# Stepwise mutation of a minibinder against UreE

The target is the urease accessory protein UreE from Gammaproteobacteria.

Target sequence: MWVFDRTAAQEADPDCSVSLPYDKRVRGRVRIHLDNDQGVAGIHVPRGELLRDGDKLASADGHVLLIHAEPESVSVASTDNALLFARACYHVGNRHTQVQIESNRLMYLHDHVLDDMLSSLGLTVVSQQWPFEPESGAYAVGHGHGHGHGHGHSDEHHHRHDTDHYDPHQVNRNGHEASSKC

Starting binder sequence: SNMTKYQRERRIMRLKMDIEILEKYIAPLRKKLAAAEKSGDEKRAAKIRKEIARLERRRDANIAELKALQ

Structure prediction before any mutation:
């Protein structure tokens, strides 16, 4: 069984691929079924770092795995009202919900309670099969007491808790970690 | 240009989402237009027609691209 435990170069030709939903792409240590019936493999990377669509991992033997984000049930809440959009993001963030944010669109794994709340706030909500890639700072302390937003963060930094808990490094995967995969 | 099968599937999914969102915006405007026309409020009706036309042009462009990819 191949074990993929390190980053591969972005230009490396993949030997195999896997399509995974969000919860497996953030787990760090997971047993997977390779695409095209190529068998079972393991992924052993740091917990909480989200594997994104197009990421490549390598095994000790030099095999290269291409990661695909498997489409899954996602709700999309949209509005062109800037204040309403900001309020919606705030309320969803307070619920410890992973969110993918695009211009005027807030996406989250399908949740009927959130759909109803956001619809009642005035957002348009639709359901879609979507390759979900949330903000790395989208967990319960995604605003990091301001330092993820340009201020010194005090107690909620991931290293103080994430090394001791299963809780993810989803904060750490936000934008700034994507460039390290060259 | 030369999209991979994967890139084409992702583009198709994006277009379908955008079309659905645009339809959800357009539907209530059509109801408001009907009400404005029934009440004779021509200034309001003209503004709503212009907004619907703008959204429909974007929706129709997305539909055309979707058909070209399928």

All structures and binding effects described here come from computation rather than measurement.

## Round 1

When it comes to binder mutations Arg14 to Thr and Met17 to Phe, predicted binding gets far worse. In the first helix, Arg14 originally forms a salt bridge with target Glu102, while Met17 lies against target Val76, Met107, Gln128 and Trp130. The variant has no reliable placement, so lost charge and added bulk are both possible causes. The starting sequence remains the working design.

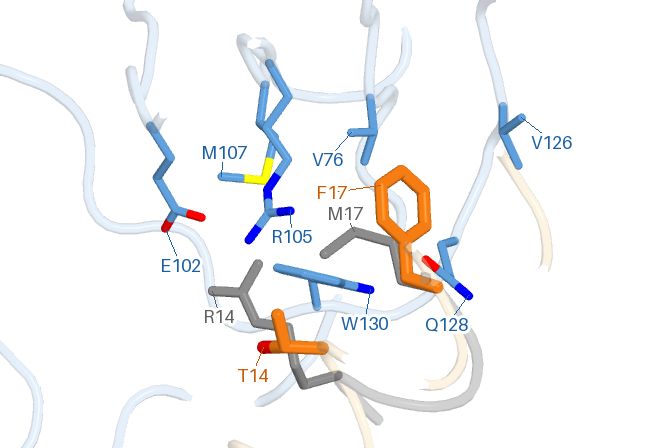
Arg14 to Thr and Met17 to Phe (old side chains gray, new orange) near target Glu102, Met107 and Trp130 (blue). Here and below, any dashes link polar atoms that lie close in one sampled model; the discussion ignores those that don't recur across predictions.

## Round 2

This round tests Tyr25 to Met, and predicted affinity improves. Further along the first helix, tyrosine hydrogen-bonds to target Ser78 and touches target Thr124. Methionine rests against both, suggesting that a flexible nonpolar chain fits well enough to offset the lost bond. Binder Arg54 also gains a salt bridge to target Asp80. The mutation is kept.

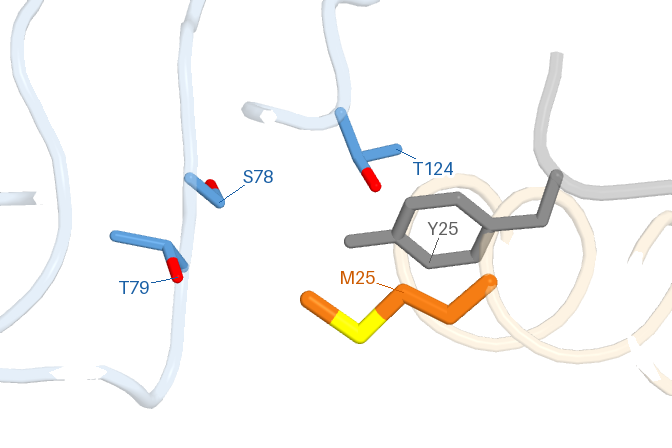
Tyr25 to Met near target Ser78, Thr79 and Thr124.

## Round 3

In short, Met13 to Leu with Arg14 to Tyr is predicted to weaken binding. Leu13 keeps methionine's contact with target Trp130 but loses target Pro71. Tyr14 replaces the salt bridge to target Glu102 with a hydrogen bond, and the binder shifts, separating its Arg10 from target Pro131. Either mutation could be responsible, and neither is kept.

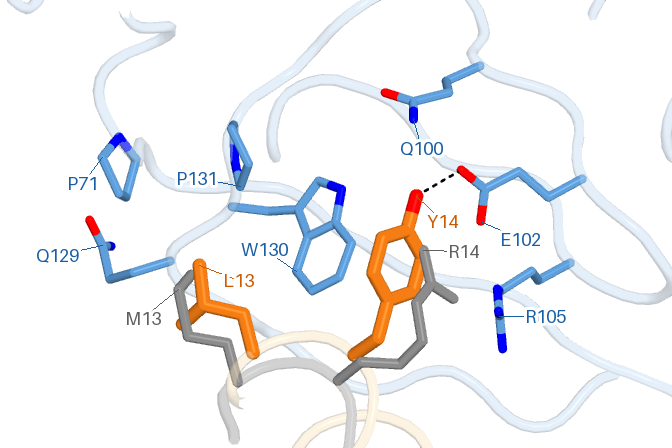
Met13 to Leu and Arg14 to Tyr near target Pro71, Glu102 and Trp130.

## Round 4

With Lys24 to Leu and Met25 to Tyr, modelled binding gets much worse. Lys24 normally lies against target Val126, and Met25 against target Ser78 and Thr124, but the variant cannot be positioned with confidence. Since the starting design accommodates Tyr25, suspicion falls on Leu24, although this round does not isolate it. Both are dropped.

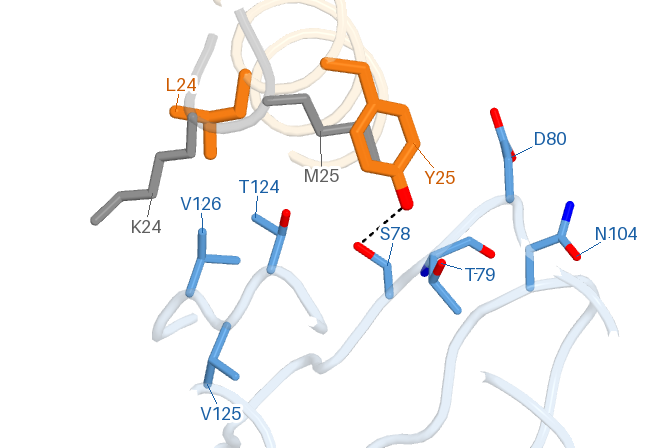
Lys24 to Leu and Met25 to Tyr near target Ser78, Thr124 and Val126.

## Round 5

The mutation is Leu55 to Lys, and predicted affinity is about the same. This second-helix leucine only grazes target Asp80, whereas lysine forms a salt bridge with it. Binder Arg54 already pairs with that carboxylate, so another positive partner may add little. Leu55 stays.

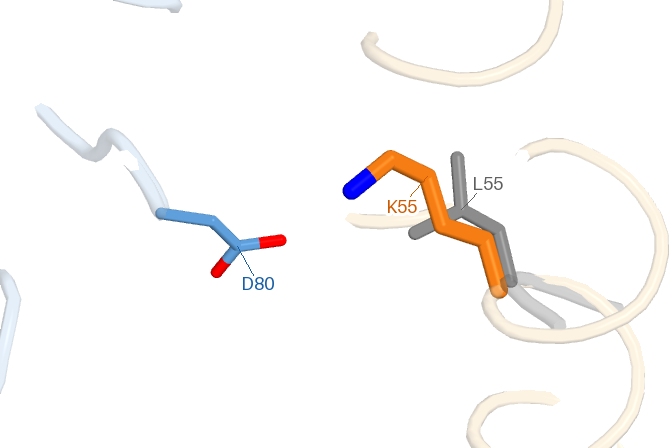
Leu55 to Lys beside target Asp80.

## Round 6

For Glu20 to Ile with Ile21 to Arg, the predicted result is far weaker binding. Both original residues touch target Val126, and Glu20 hydrogen-bonds to target Gln128. No dependable complex emerges. Isoleucine cannot supply that bond, and arginine would bring charge to a nonpolar contact, so either could contribute. The pair is discarded.

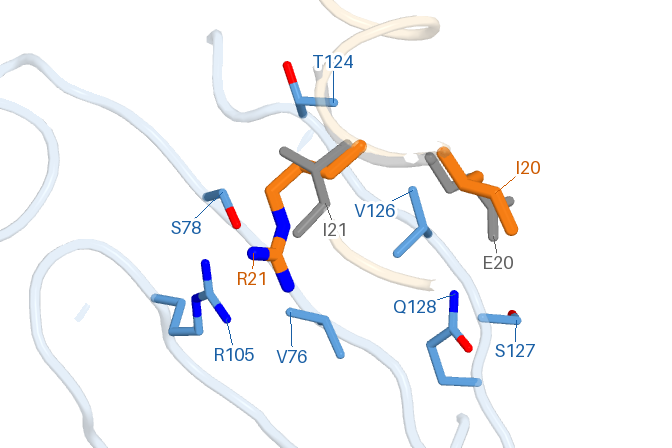
Glu20 to Ile and Ile21 to Arg, overlaid on the earlier pose, near target Val126 and Gln128.

## Round 7

As for Met17 to Ser, predicted binding gets worse. Methionine spans target Val76, Met107, Gln128 and Trp130, whereas serine only brushes target Leu66 in a different binding arrangement. A small polar side chain probably cannot cover this largely hydrophobic patch. Met17 is retained.

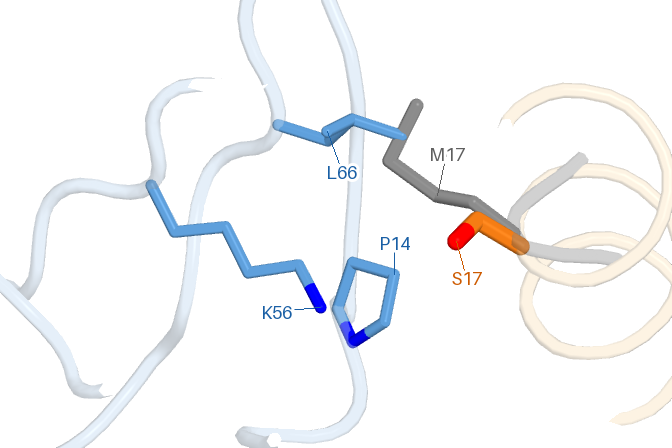
Met17 to Ser, with the old binder overlaid on the new pose, near target Pro14, Lys56 and Leu66.

## Round 8

This round tests Glu20 to Asp, and computed affinity is roughly maintained. The shorter acid keeps the hydrogen bond to target Gln128 but loses contact with target Val126, suggesting that this contact contributes little. The working design keeps Glu20.

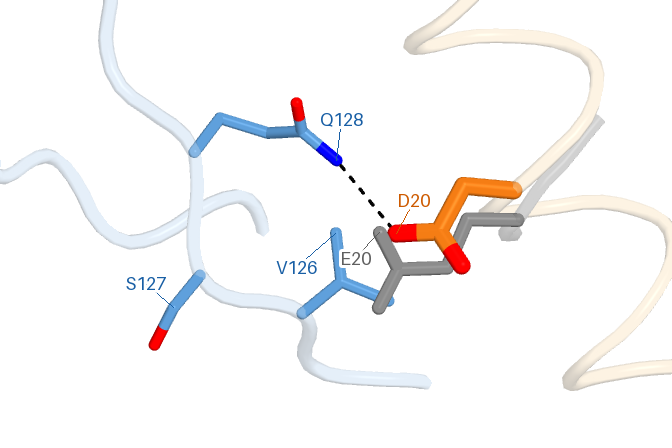
Glu20 to Asp near target Val126, Ser127 and Gln128.

## Round 9

In brief, Asp18 to Lys is expected to make binding far worse. Aspartate in the first helix forms a salt bridge with target Arg105, and the variant finds no convincing placement. Reversing the charge plausibly turns attraction into repulsion. The mutation is dropped.

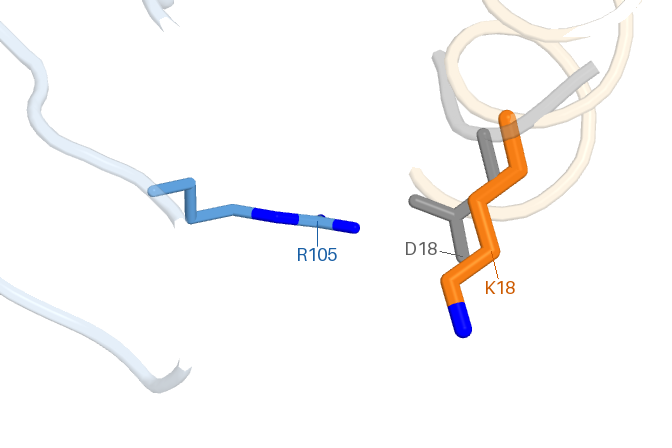
Asp18 to Lys, overlaid on the earlier pose, beside target Arg105.

## Round 10

When it comes to Arg58 to Tyr, predicted binding falls sharply. Arginine reaches from the second helix to pair with target Asp80, a salt bridge that neutral tyrosine cannot make. That loss may explain why no reliable complex is obtained. Arg58 stays.

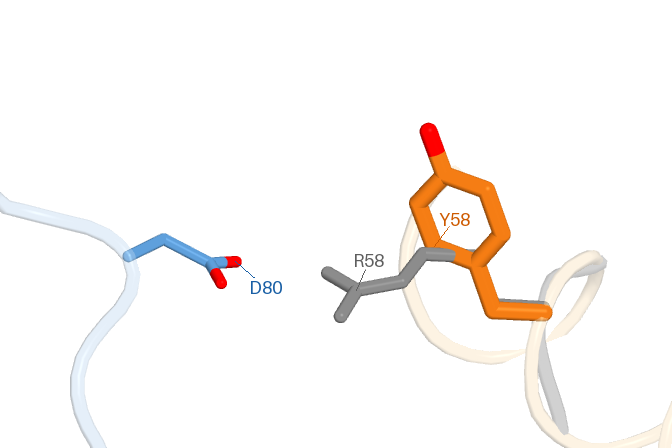
Arg58 to Tyr, overlaid on the earlier pose, beside target Asp80.

## Round 11

The mutations are Tyr6 to Glu and Arg14 to Ile, and predicted affinity worsens greatly. Tyr6 hydrogen-bonds to target Asp53, and Arg14 pairs with target Glu102. The variant's placement is uncertain, but glutamate could repel the first acid while isoleucine forfeits the second. Neither is carried forward.

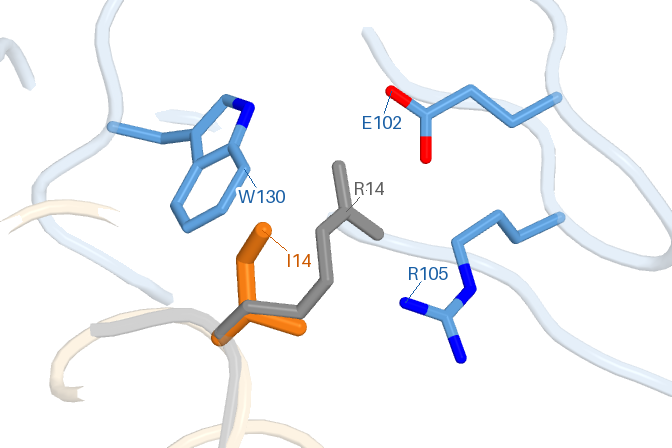
Arg14 to Ile, overlaid on the earlier pose, near target Glu102, Arg105 and Trp130.

## Round 12

For Tyr6 to His, the predicted result is better binding. Near the start of the first helix, tyrosine touches target Asp53 and His68 but hydrogen-bonds only to the aspartate. Histidine bonds to both, perhaps because its ring nitrogens can both donate and accept. His6 joins the working design.

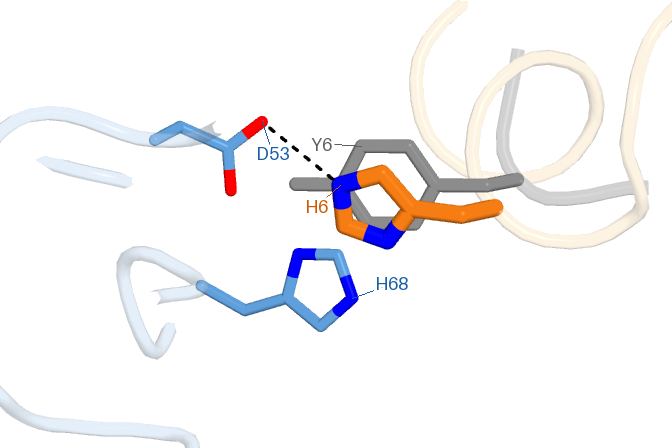
Tyr6 to His near target Asp53 and His68.

## Round 13

With Ile21 to Leu, modelled binding gets worse. Leucine preserves isoleucine's contact with target Val126 and adds target Ser78 and Thr124, while binder Arg10 gains a salt bridge to target Glu133. These gains do not explain the decline. Ile21 is retained.

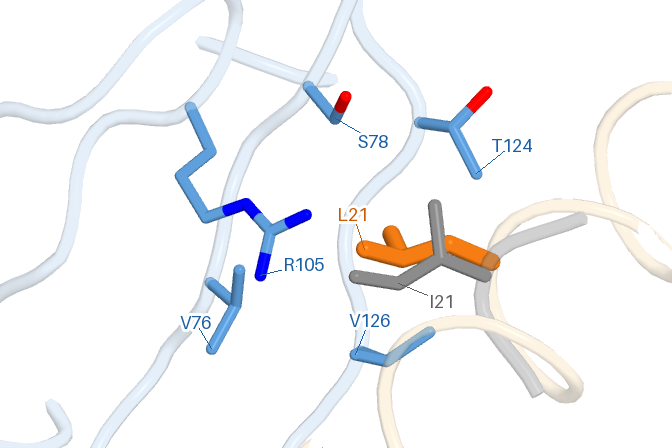
Ile21 to Leu near target Ser78, Thr124 and Val126.

## Round 14

This round tests Lys24 to Tyr, and predicted affinity drops steeply. Tyrosine still touches target Val126, but binder Glu20 loses that residue and binder Met17 loses target Val76. The bulky ring may disturb how the rest of the helix sits. Lys24 stays.

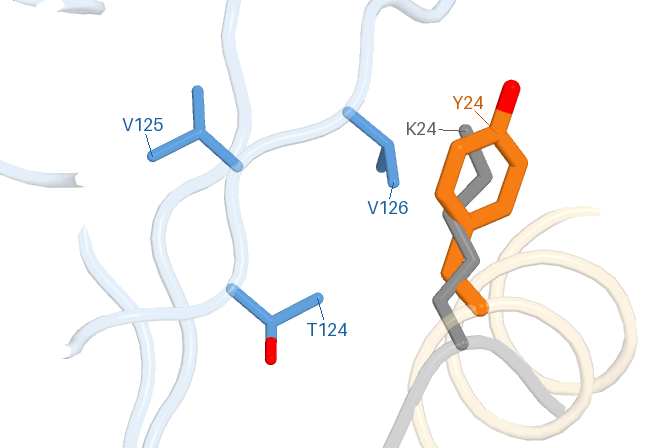
Lys24 to Tyr near target Thr124, Val125 and Val126.

## Round 15

In short, Arg10 to Tyr with Arg14 to Ile is predicted to give much weaker binding. These arginines pair with target Asp53 and Glu102, respectively, and the variant has no trustworthy placement. Losing both salt bridges is a plausible cause, though their contributions cannot be separated. Both arginines remain.

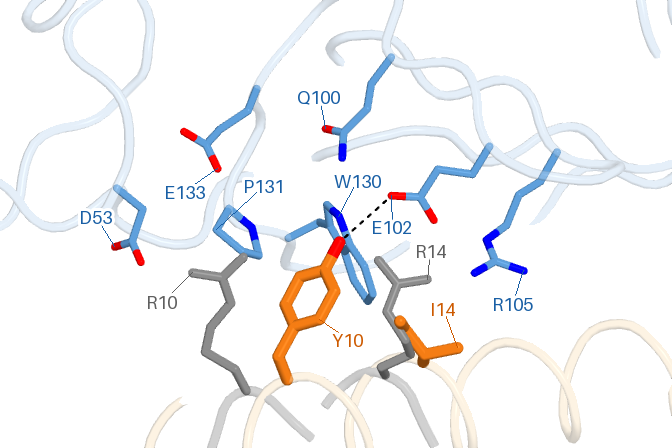
Arg10 to Tyr and Arg14 to Ile near target Asp53, Glu102 and Trp130.

## Round 16

As for Asp18 to Glu, predicted binding gets better. The salt bridge to target Arg105 persists, and the longer side chain may give it better geometry. That target arginine now touches binder Ile21 and is clear of binder Arg14's like charge, although close to binder Arg58. Glu18 is adopted.

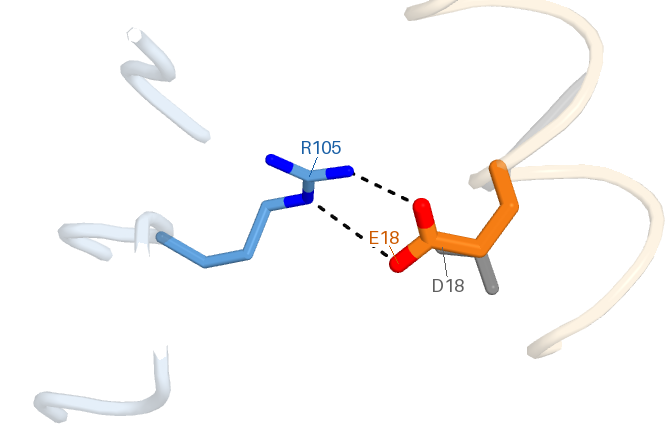
Asp18 to Glu beside target Arg105.

## Round 17

The mutations are Met17 to Leu and Pro28 to Glu, and computed affinity improves. Leu17 keeps target Trp130 and exchanges methionine's other contacts for target Pro71. Glu28 touches target Thr124, whereas proline has no consistent partner; removing proline may also regularize the first helix.

The binder shifts, pairing its Arg14 with target Asp53 while its His6 loses the hydrogen bond to that acid. Both mutations are kept, and neither can be credited alone.

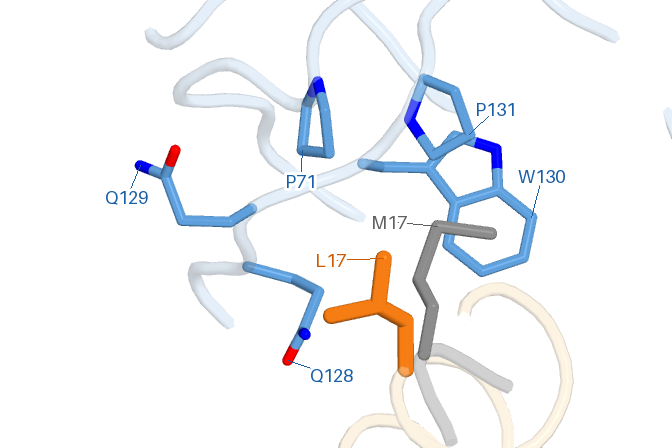
Met17 to Leu, with the old binder overlaid on the new pose, near target Pro71 and Trp130.

## Round 18

For Lys24 to Gln, the expected result is far worse binding. Lysine now lies along target Val126 and hydrogen-bonds to target Gln128 and the backbone of target Ser127. Glutamine instead meets target Thr124 and the backbone of target Val125. The binder moves, breaking its Arg14 salt bridge to target Asp53, which suggests that lysine's reach and charge help hold the helix in register. Lys24 is retained.

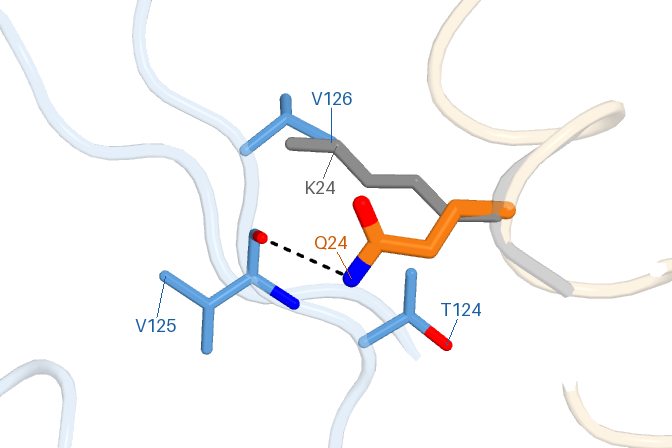
Lys24 to Gln, with the old binder overlaid on the new pose, near target Thr124, Val125 and Val126.

## Final design and target preferences

The best design carries Tyr6 to His, Met17 to Leu, Asp18 to Glu, Tyr25 to Met and Pro28 to Glu. Its interface is modelled with confidence, and it is predicted to bind far better than the starting design.

Final binder sequence: SNMTKHQRERRIMRLKLEIEILEKMIAELRKKLAAAEKSGDEKRAAKIRKEIARLERRRDANIAELKALQ

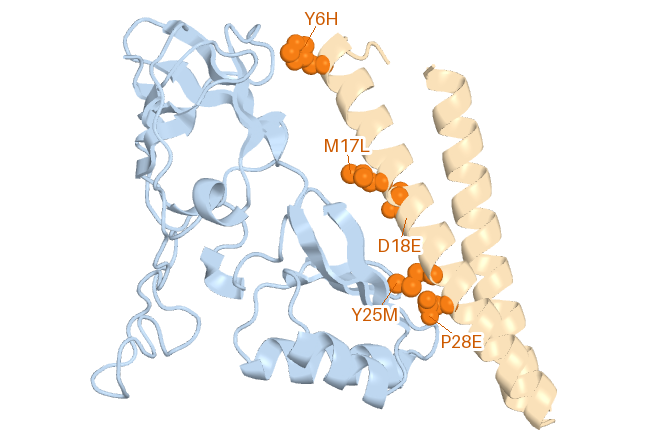
The final complex, with the target pale blue, the binder pale orange and mutated side chains as orange spheres.

The predictions favor a first helix with a nonpolar face: binder Met13, Leu17, Ile21 and Met25 together cover target Pro71, Val76, Val126 and Trp130. Around it, they favor complementary charges, with binder Arg10 and Arg14 at target Asp53, binder Glu18 at target Arg105, and the second helix's Arg54 at target Asp80. On the binder, lysine is preferred at position 24, arginine over tyrosine at 58 and histidine over tyrosine at 6, while either acid serves at 20.

The predictions disfavor serine at binder position 17, a positive charge at 18, leucine at 21 and the tested replacements of Lys24. Every variant lacking Arg14 also fares worse, though each carries a second mutation. Extra contacts alone do not ensure better predicted binding, so each mutation is best judged by how the whole helix sits afterward.